# Nanobody variants against Group-specific protein

The target is Group-specific protein, or possibly one domain of it. Its binding site combines a helical patch with loops and strands rich in aromatic and basic residues.

Target sequence: MIKVEIDEIEVRRMYLEKLKEKMKEVESELVFWDSKELMRRTCMCWNTIQDKFFFDPRFPKFKVGGKWYFPTKETREFLIEWLYEQPRY

Starting nanobody: EVQLVESGGGLVQPGGSLTLSCAASGFSVDDKVSAWYRQAPGKKRELVAGIIDEENPVYMDSVKGRFTISRDNAKNSVYLQMNSLRAEDTAVYYCATFDSSLGPLGVVWGQGTLVTVSS

Folding the sequences together gives this model.
Amino acid sequence: MIKVEIDEIEVRRMYLEKLKEKMKEVESELVFWDSKELMRRTCMCWNTIQDKFFFDPRFPKFKVGGKWYFPTKETREFLIEWLYEQPRY
Amino acid sequence: EVQLVESGGGLVQPGGSLTLSCAASGFSVDDKVSAWYRQAPGKKRELVAGIIDEENPVYMDSVKGRFTISRDNAKNSVYLQMNSLRAEDTAVYYCATFDSSLGPLGVVWGQGTLVTVSS
Repeated sequence: MIKVEIDEIEVRRMYLEKLKEKMKEVESELVFWDSKELMRRTCMCWNTIQDKFFFDPRFPKFKVGGKWYFPTKETREFLIEWLYEQPRY
Repeated sequence: EVQLVESGGGLVQPGGSLTLSCAASGFSVDDKVSAWYRQAPGKKRELVAGIIDEENPVYMDSVKGRFTISRDNAKNSVYLQMNSLRAEDTAVYYCATFDSSLGPLGVVWGQGTLVTVSS
């Protein structure tokens, strides 16, 4: 009984440590991506991005000073959603 | 006040041609992303052609060589020239322009124009 309680406390502590590591990753994350970062994060060249999802109305895209920028959180959410919609062959 | 209006749809025979027009009011299409989409009955809306800049349009594979997207900034309009039309091109065609001043998903949609290709 005490042994089971200790195990639960240790598992919760390990989970909180993982959560803290994840929070540090979020704090260091870029606020938005440029086109080079989008290509790096997706492993796609620009032509592929244009053919696949650039024109998807759900894809957030901003042109600022002649360059494209993409808000990190919304773009990541879109990309995962979009990927799960792709045909599996 | 902010509006896109499509025109030029209609009934046409296979092999024929149509020019679709998309006139913008309340905002400029200059230096913006514009695209044409289509939706056939029972199908999802799909990209037909897109223009980011004047020199690098994007087309779906089935329309390459037959369709041409263009933009006329003086008329504040986007066009889709459709040649060698086929029955599978029958759909409602929508134009859209992405305007980031309207928010992160700022898109202005037209109401659609019906293209029917039938003998």

Numbering is sequential along each chain. Initially, binder residues V33, A35, L47, I52 and V58 surround target F55, whose backbone forms a hydrogen bond with binder Y37. The binder's CDR3 loop lies along the target from P57 to F62, and binder D31 forms a salt bridge with target K63.

All structures and binding effects here are computed predictions, not measurements. Each variant is made from the best design so far, the incumbent, and compared with it.

## V58I and S100R

Q: Following V58I and S100R, how does predicted binding compare with the incumbent's?

A: It is predicted to be worse. Binder V58 in CDR2 touches target Q50 and F55, while S100 in CDR3 touches target F62. Both replacements are larger and may crowd these contacts, but the variant has no reliable pose, and neither mutation can be singled out.

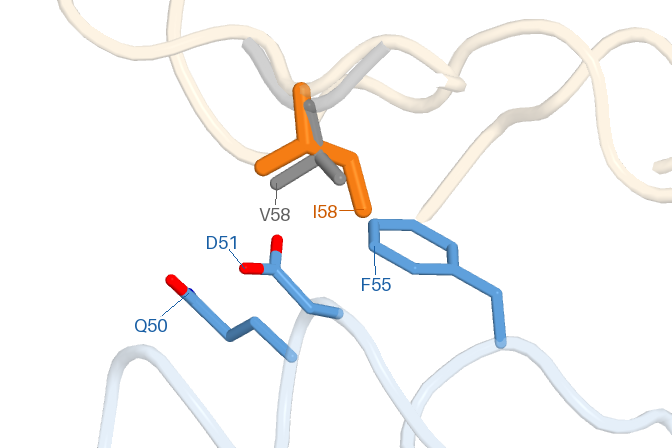
V58I overlaid on the incumbent's pose, with the old side chain gray, the new one orange and target Q50, D51 and F55 blue. Dashes in these pictures mark polar contacts in a single prediction; some don't hold up in repeat predictions, and the text doesn't count them.

## V33A and F98H

Q: Do V33A and F98H leave predicted binding intact?

A: Yes, and the prediction improves greatly, making this variant the incumbent. In CDR1, the smaller A33 keeps target F54 and W68 but lets go of F55. In CDR3, H98 gives up target P57, stays against K61 and hydrogen-bonds to its backbone, which phenylalanine's ring cannot do. Binder D31 also gains a backbone hydrogen bond to target K63. Better polar pairing may explain the gain, though the two mutations share the credit.

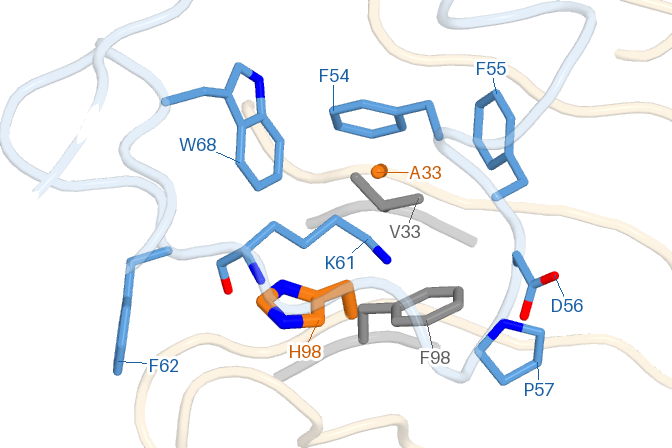
V33A and F98H with target F54, F55, P57, K61 and W68.

## D31G

Q: Is the nanobody expected to be a worse binder after D31G?

A: Yes, it is expected to bind worse, so D31 stays. This CDR1 position keeps its backbone hydrogen bond to target K63, so contacts do not explain the decline. Glycine may loosen the loop, and it removes a negative charge near the lysine.

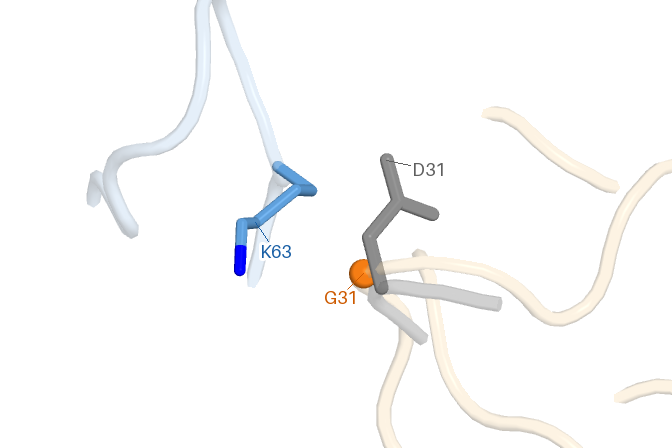
D31G with target K63.

## S100D

Q: Following S100D, how does the variant compare with the incumbent?

A: Its modelled binding is worse. Like serine, binder D100 touches target F62 and hydrogen-bonds to the K63 backbone, and it adds packing against K63. The cost of partly burying a charge may outweigh that extra contact.

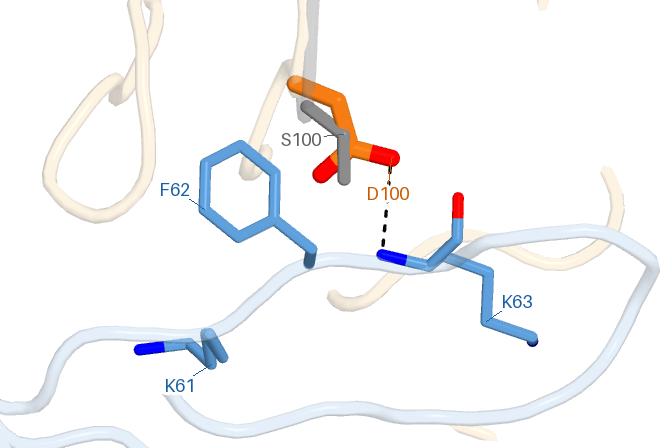
S100D with target K61, F62 and K63.

## D31R and L105I

Q: Does predicted binding hold up under D31R and L105I?

A: No, the prediction worsens sharply. In the incumbent, D31 bonds through its backbone to target K63, and L105 in CDR3 rests against target R58 and P60. The variant cannot be placed with confidence. Arginine might repel the lysine, or isoleucine's earlier branching might spoil the fit.

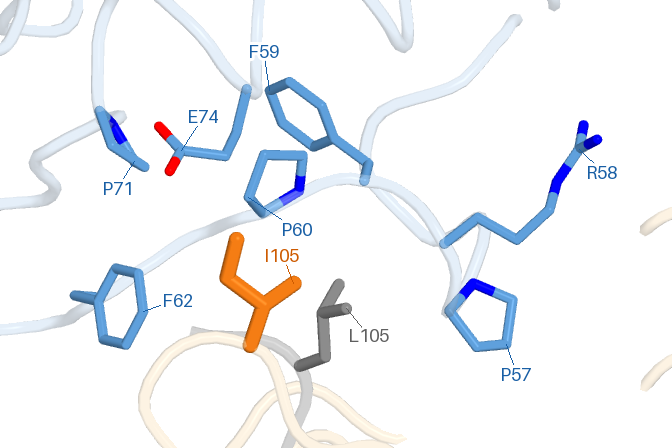
L105I with target P57, R58, F59, P60 and F62.

## H98L

Q: Is the H98L variant a worse binder than the incumbent?

A: Yes, its computed binding is weaker. Binder L98 touches target F55 and K61 but loses histidine's hydrogen bond to the K61 backbone. This single mutation suggests that the polar bond is worth more here than added hydrophobic contact.

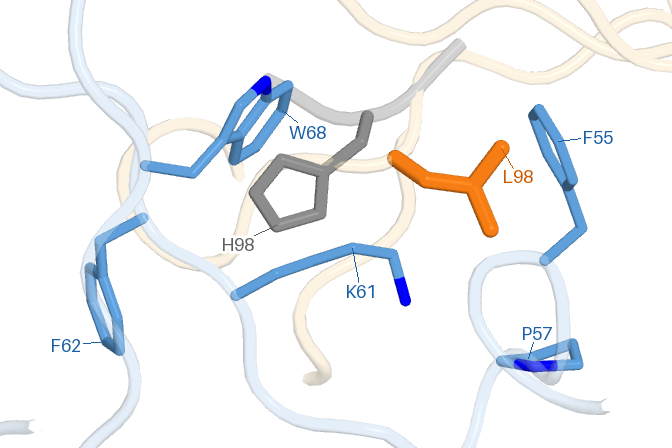
H98L with target F55, P57, K61, F62 and W68.

## A33F and L105V

Q: With A33F and L105V, how does binding compare with the incumbent's?

A: It is predicted to be far worse, and no dependable pose emerges. Binder A33 sits against target F54 and W68, where a phenyl ring may not fit. Shortening binder L105 could also pull it away from target R58 and P60. Either or both could be responsible.

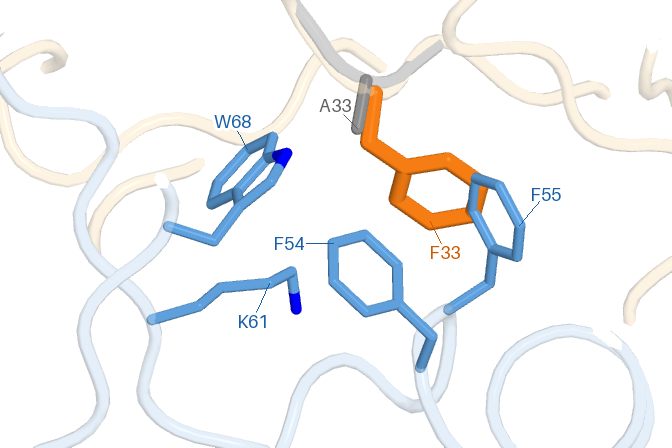
A33F overlaid on the incumbent's pose, with target F54, F55, K61 and W68.

## A33M and H98F

Q: Do A33M and H98F preserve binding?

A: No, they severely impair predicted binding, and the variant's placement is uncertain. Restoring binder F98 removes the group that bonds to the target K61 backbone, while M33 puts a long side chain where alanine meets target F54 and W68. A lost bond and crowding are both plausible causes.

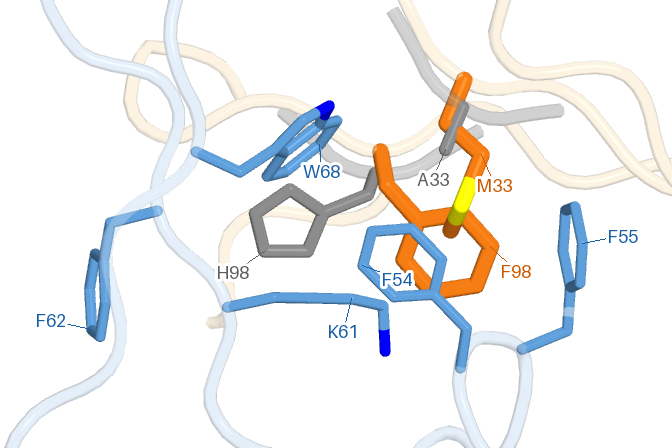
A33M and H98F with target F54, F55, K61, F62 and W68.

## I52Y and S100W

Q: Does the nanobody bind worse than the incumbent after I52Y and S100W?

A: Yes, it is predicted to bind far worse. Binder I52 in CDR2 nestles among target W46, Q50, F54, F55 and W68, and binder S100 touches target F62 and bonds to the K63 backbone. Large rings may overfill either space, though there is no trustworthy pose to show it.

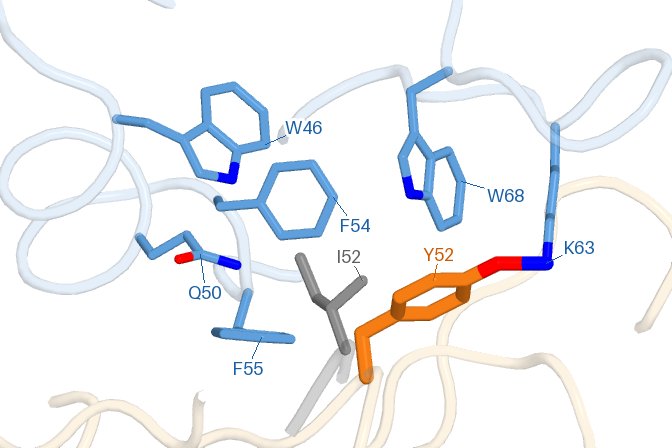
I52Y with target W46, Q50, F54, F55 and W68.

## I52D

Q: How does binding after I52D compare with the incumbent's?

A: It is computed to be worse. Binder D52 trades isoleucine's aromatic contacts for a hydrogen bond to target Q50, and binder A33 loses target F54. Neighbouring binder D53 gains a salt bridge to target K63 and a hydrogen bond to W68, but these apparently cannot replace the hydrophobic packing.

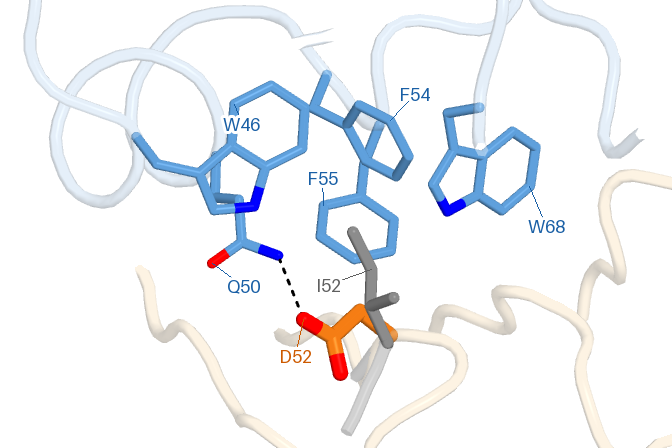
I52D with target W46, Q50, F54, F55 and W68.

## P104F

Q: Does P104F leave binding intact?

A: No, it impairs modelled binding. Binder P104 in CDR3 lies against target P60 and F62 and makes a backbone-to-backbone hydrogen bond with K61. Phenylalanine keeps no lasting contact with the target. Proline's rigid ring probably holds the loop in a shape that lets the backbones pair.

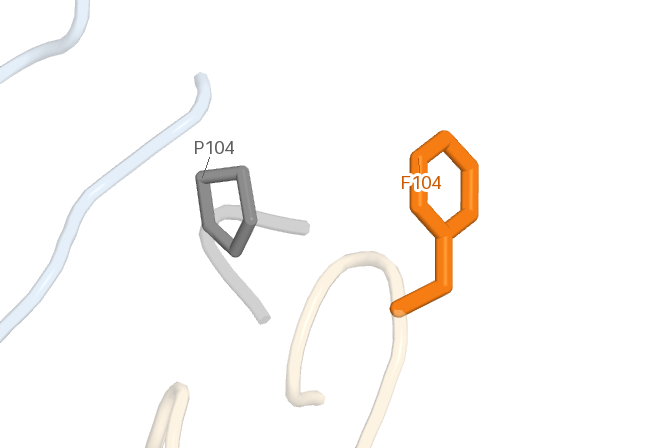
P104F with the old binder overlaid on the new pose and no target residue near enough to draw.

## K32Y

Q: Is the nanobody a poorer binder after K32Y?

A: Yes, its predicted binding is weaker. Binder K32 in CDR1 has no persistent target contact, and tyrosine only grazes target K63 and W68. Binder S101 gains contact with target F62, but binder D31 loses its backbone hydrogen bond to K63. The mutation may therefore act by disturbing its neighbour.

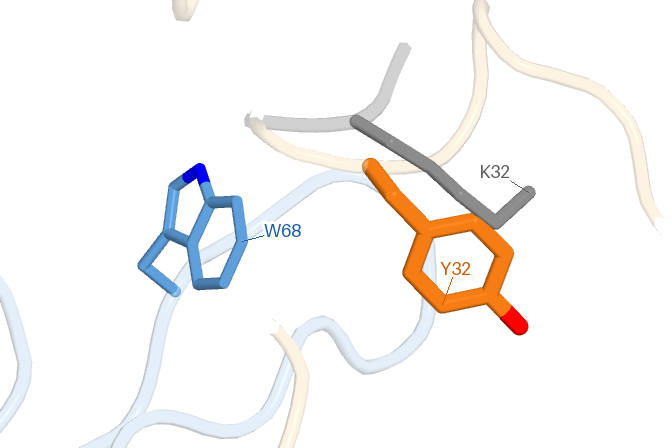
K32Y with target W68.

## V107W

Q: Following V107W, how does the variant compare with the incumbent?

A: It is predicted to bind better and becomes the incumbent, carrying V33A and F98H with it. Binder V107 in CDR3 makes no stable target contact, whereas tryptophan reaches target P57 and K61. Its broad ring likely suits the proline ring and the hydrocarbon part of the lysine.

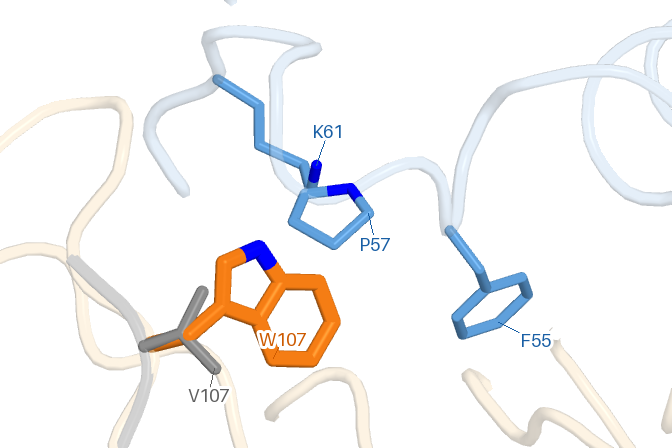
V107W with target F55, P57 and K61.

## N56S and S100T

Q: Do N56S and S100T leave binding intact?

A: Yes, predicted binding is essentially untouched, and the incumbent stays. In CDR2, S56 loses asparagine's hydrogen bond to target N47 and only brushes N47 and Q50. Binder T100 retains a hydroxyl, the contact with target F62 and the bond to the K63 backbone. Both mutations seem tolerated, although opposing effects could cancel.

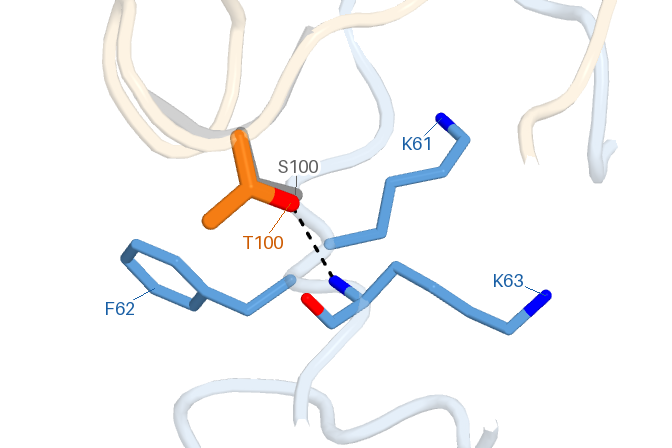
S100T with target K61, F62 and K63.

## S34M and I52L

Q: Is the variant with S34M and I52L a worse binder than the incumbent?

A: Yes, it is expected to bind worse. Binder position 34 in CDR1 only skims target F55 with either residue. Binder L52 keeps target Q50, F54 and W68 but exchanges F55 for W46. Elsewhere, binder D31 loses the incumbent's salt bridge to target K63, W107 loses target K61, and W109 loses target P57. These scattered losses suggest a shifted fit, which either mutation could cause.

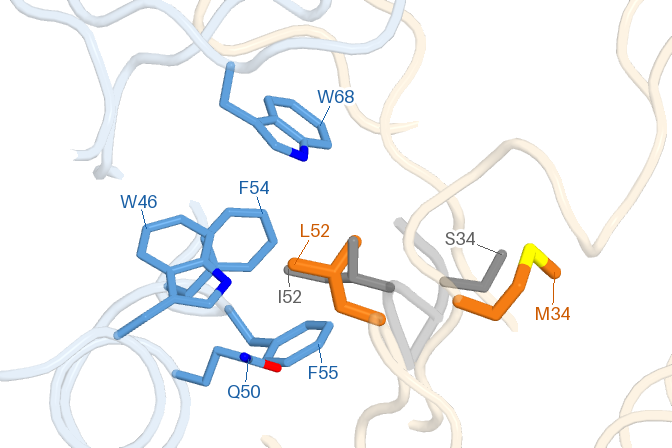
S34M and I52L with target W46, Q50, F54, F55 and W68.

## H98W

Q: Following H98W, how does binding compare with the incumbent's?

A: It is predicted to be far worse. Binder W98 touches target K61, F62, K63 and W68, but histidine's bond to the K61 backbone disappears, as does the bond from binder S100 to the K63 backbone. The bulky ring appears to gain contact by disrupting CDR3's hydrogen bonds.

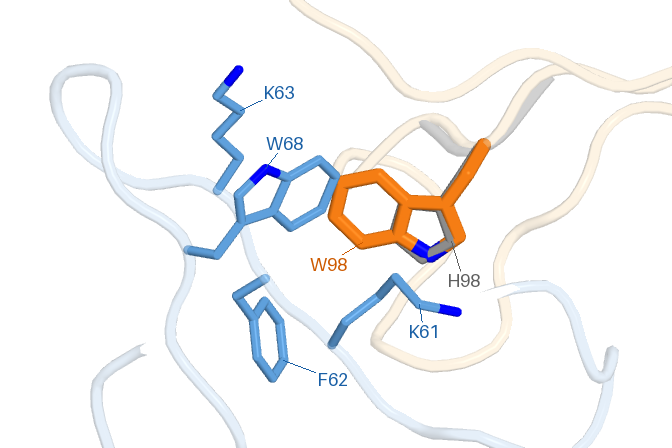
H98W with target K61, F62, K63 and W68.

## The highest-ranked design

The best variant carries V33A, F98H and V107W. Its predicted binding is far better than the starting nanobody's, with moderate confidence in the modelled interface.

Final sequence: EVQLVESGGGLVQPGGSLTLSCAASGFSVDDKASAWYRQAPGKKRELVAGIIDEENPVYMDSVKGRFTISRDNAKNSVYLQMNSLRAEDTAVYYCATHDSSLGPLGWVWGQGTLVTVSS

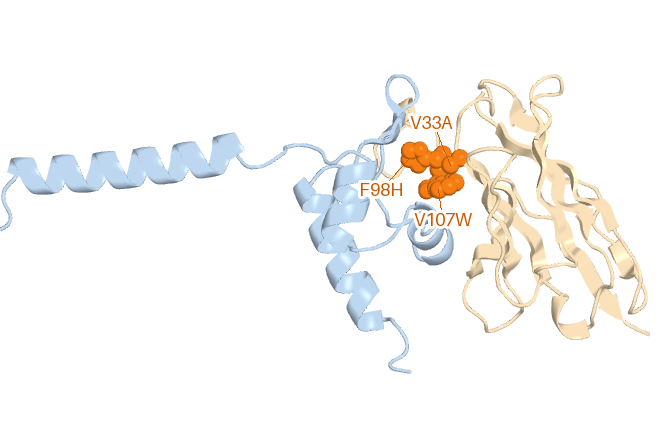
The whole final complex, with the target pale blue, the binder pale orange and the side chains changed by V33A, F98H and V107W as orange spheres.

## What this target wants from a binder

The predictions favor compact hydrophobic side chains against target F54, F55 and W68. Isoleucine is the best residue tried at binder position 52, and alanine appears suitable at 33, although that position never changes alone. Binder A35, L47 and V58 complete the packing around target F55, while binder Y37 bonds to its backbone.

Along the target from P57 to K63, they favor hydrogen bonds to the backbone flanked by nonpolar packing. In the binder, that means histidine at 98, a small hydroxyl residue at 100, proline at 104 and tryptophan at 107, with L105 and W109 alongside and aspartate at 31 facing target K63.

They disfavor aspartate at binder positions 52 and 100, glycine at 31, tyrosine at 32, phenylalanine at 104, and leucine or tryptophan at 98. Bulky residues at 33, 52 and 100 also look risky, though that evidence comes only from paired mutations. Added bulk is predicted to help at 107, where it reaches the target from a previously unused position.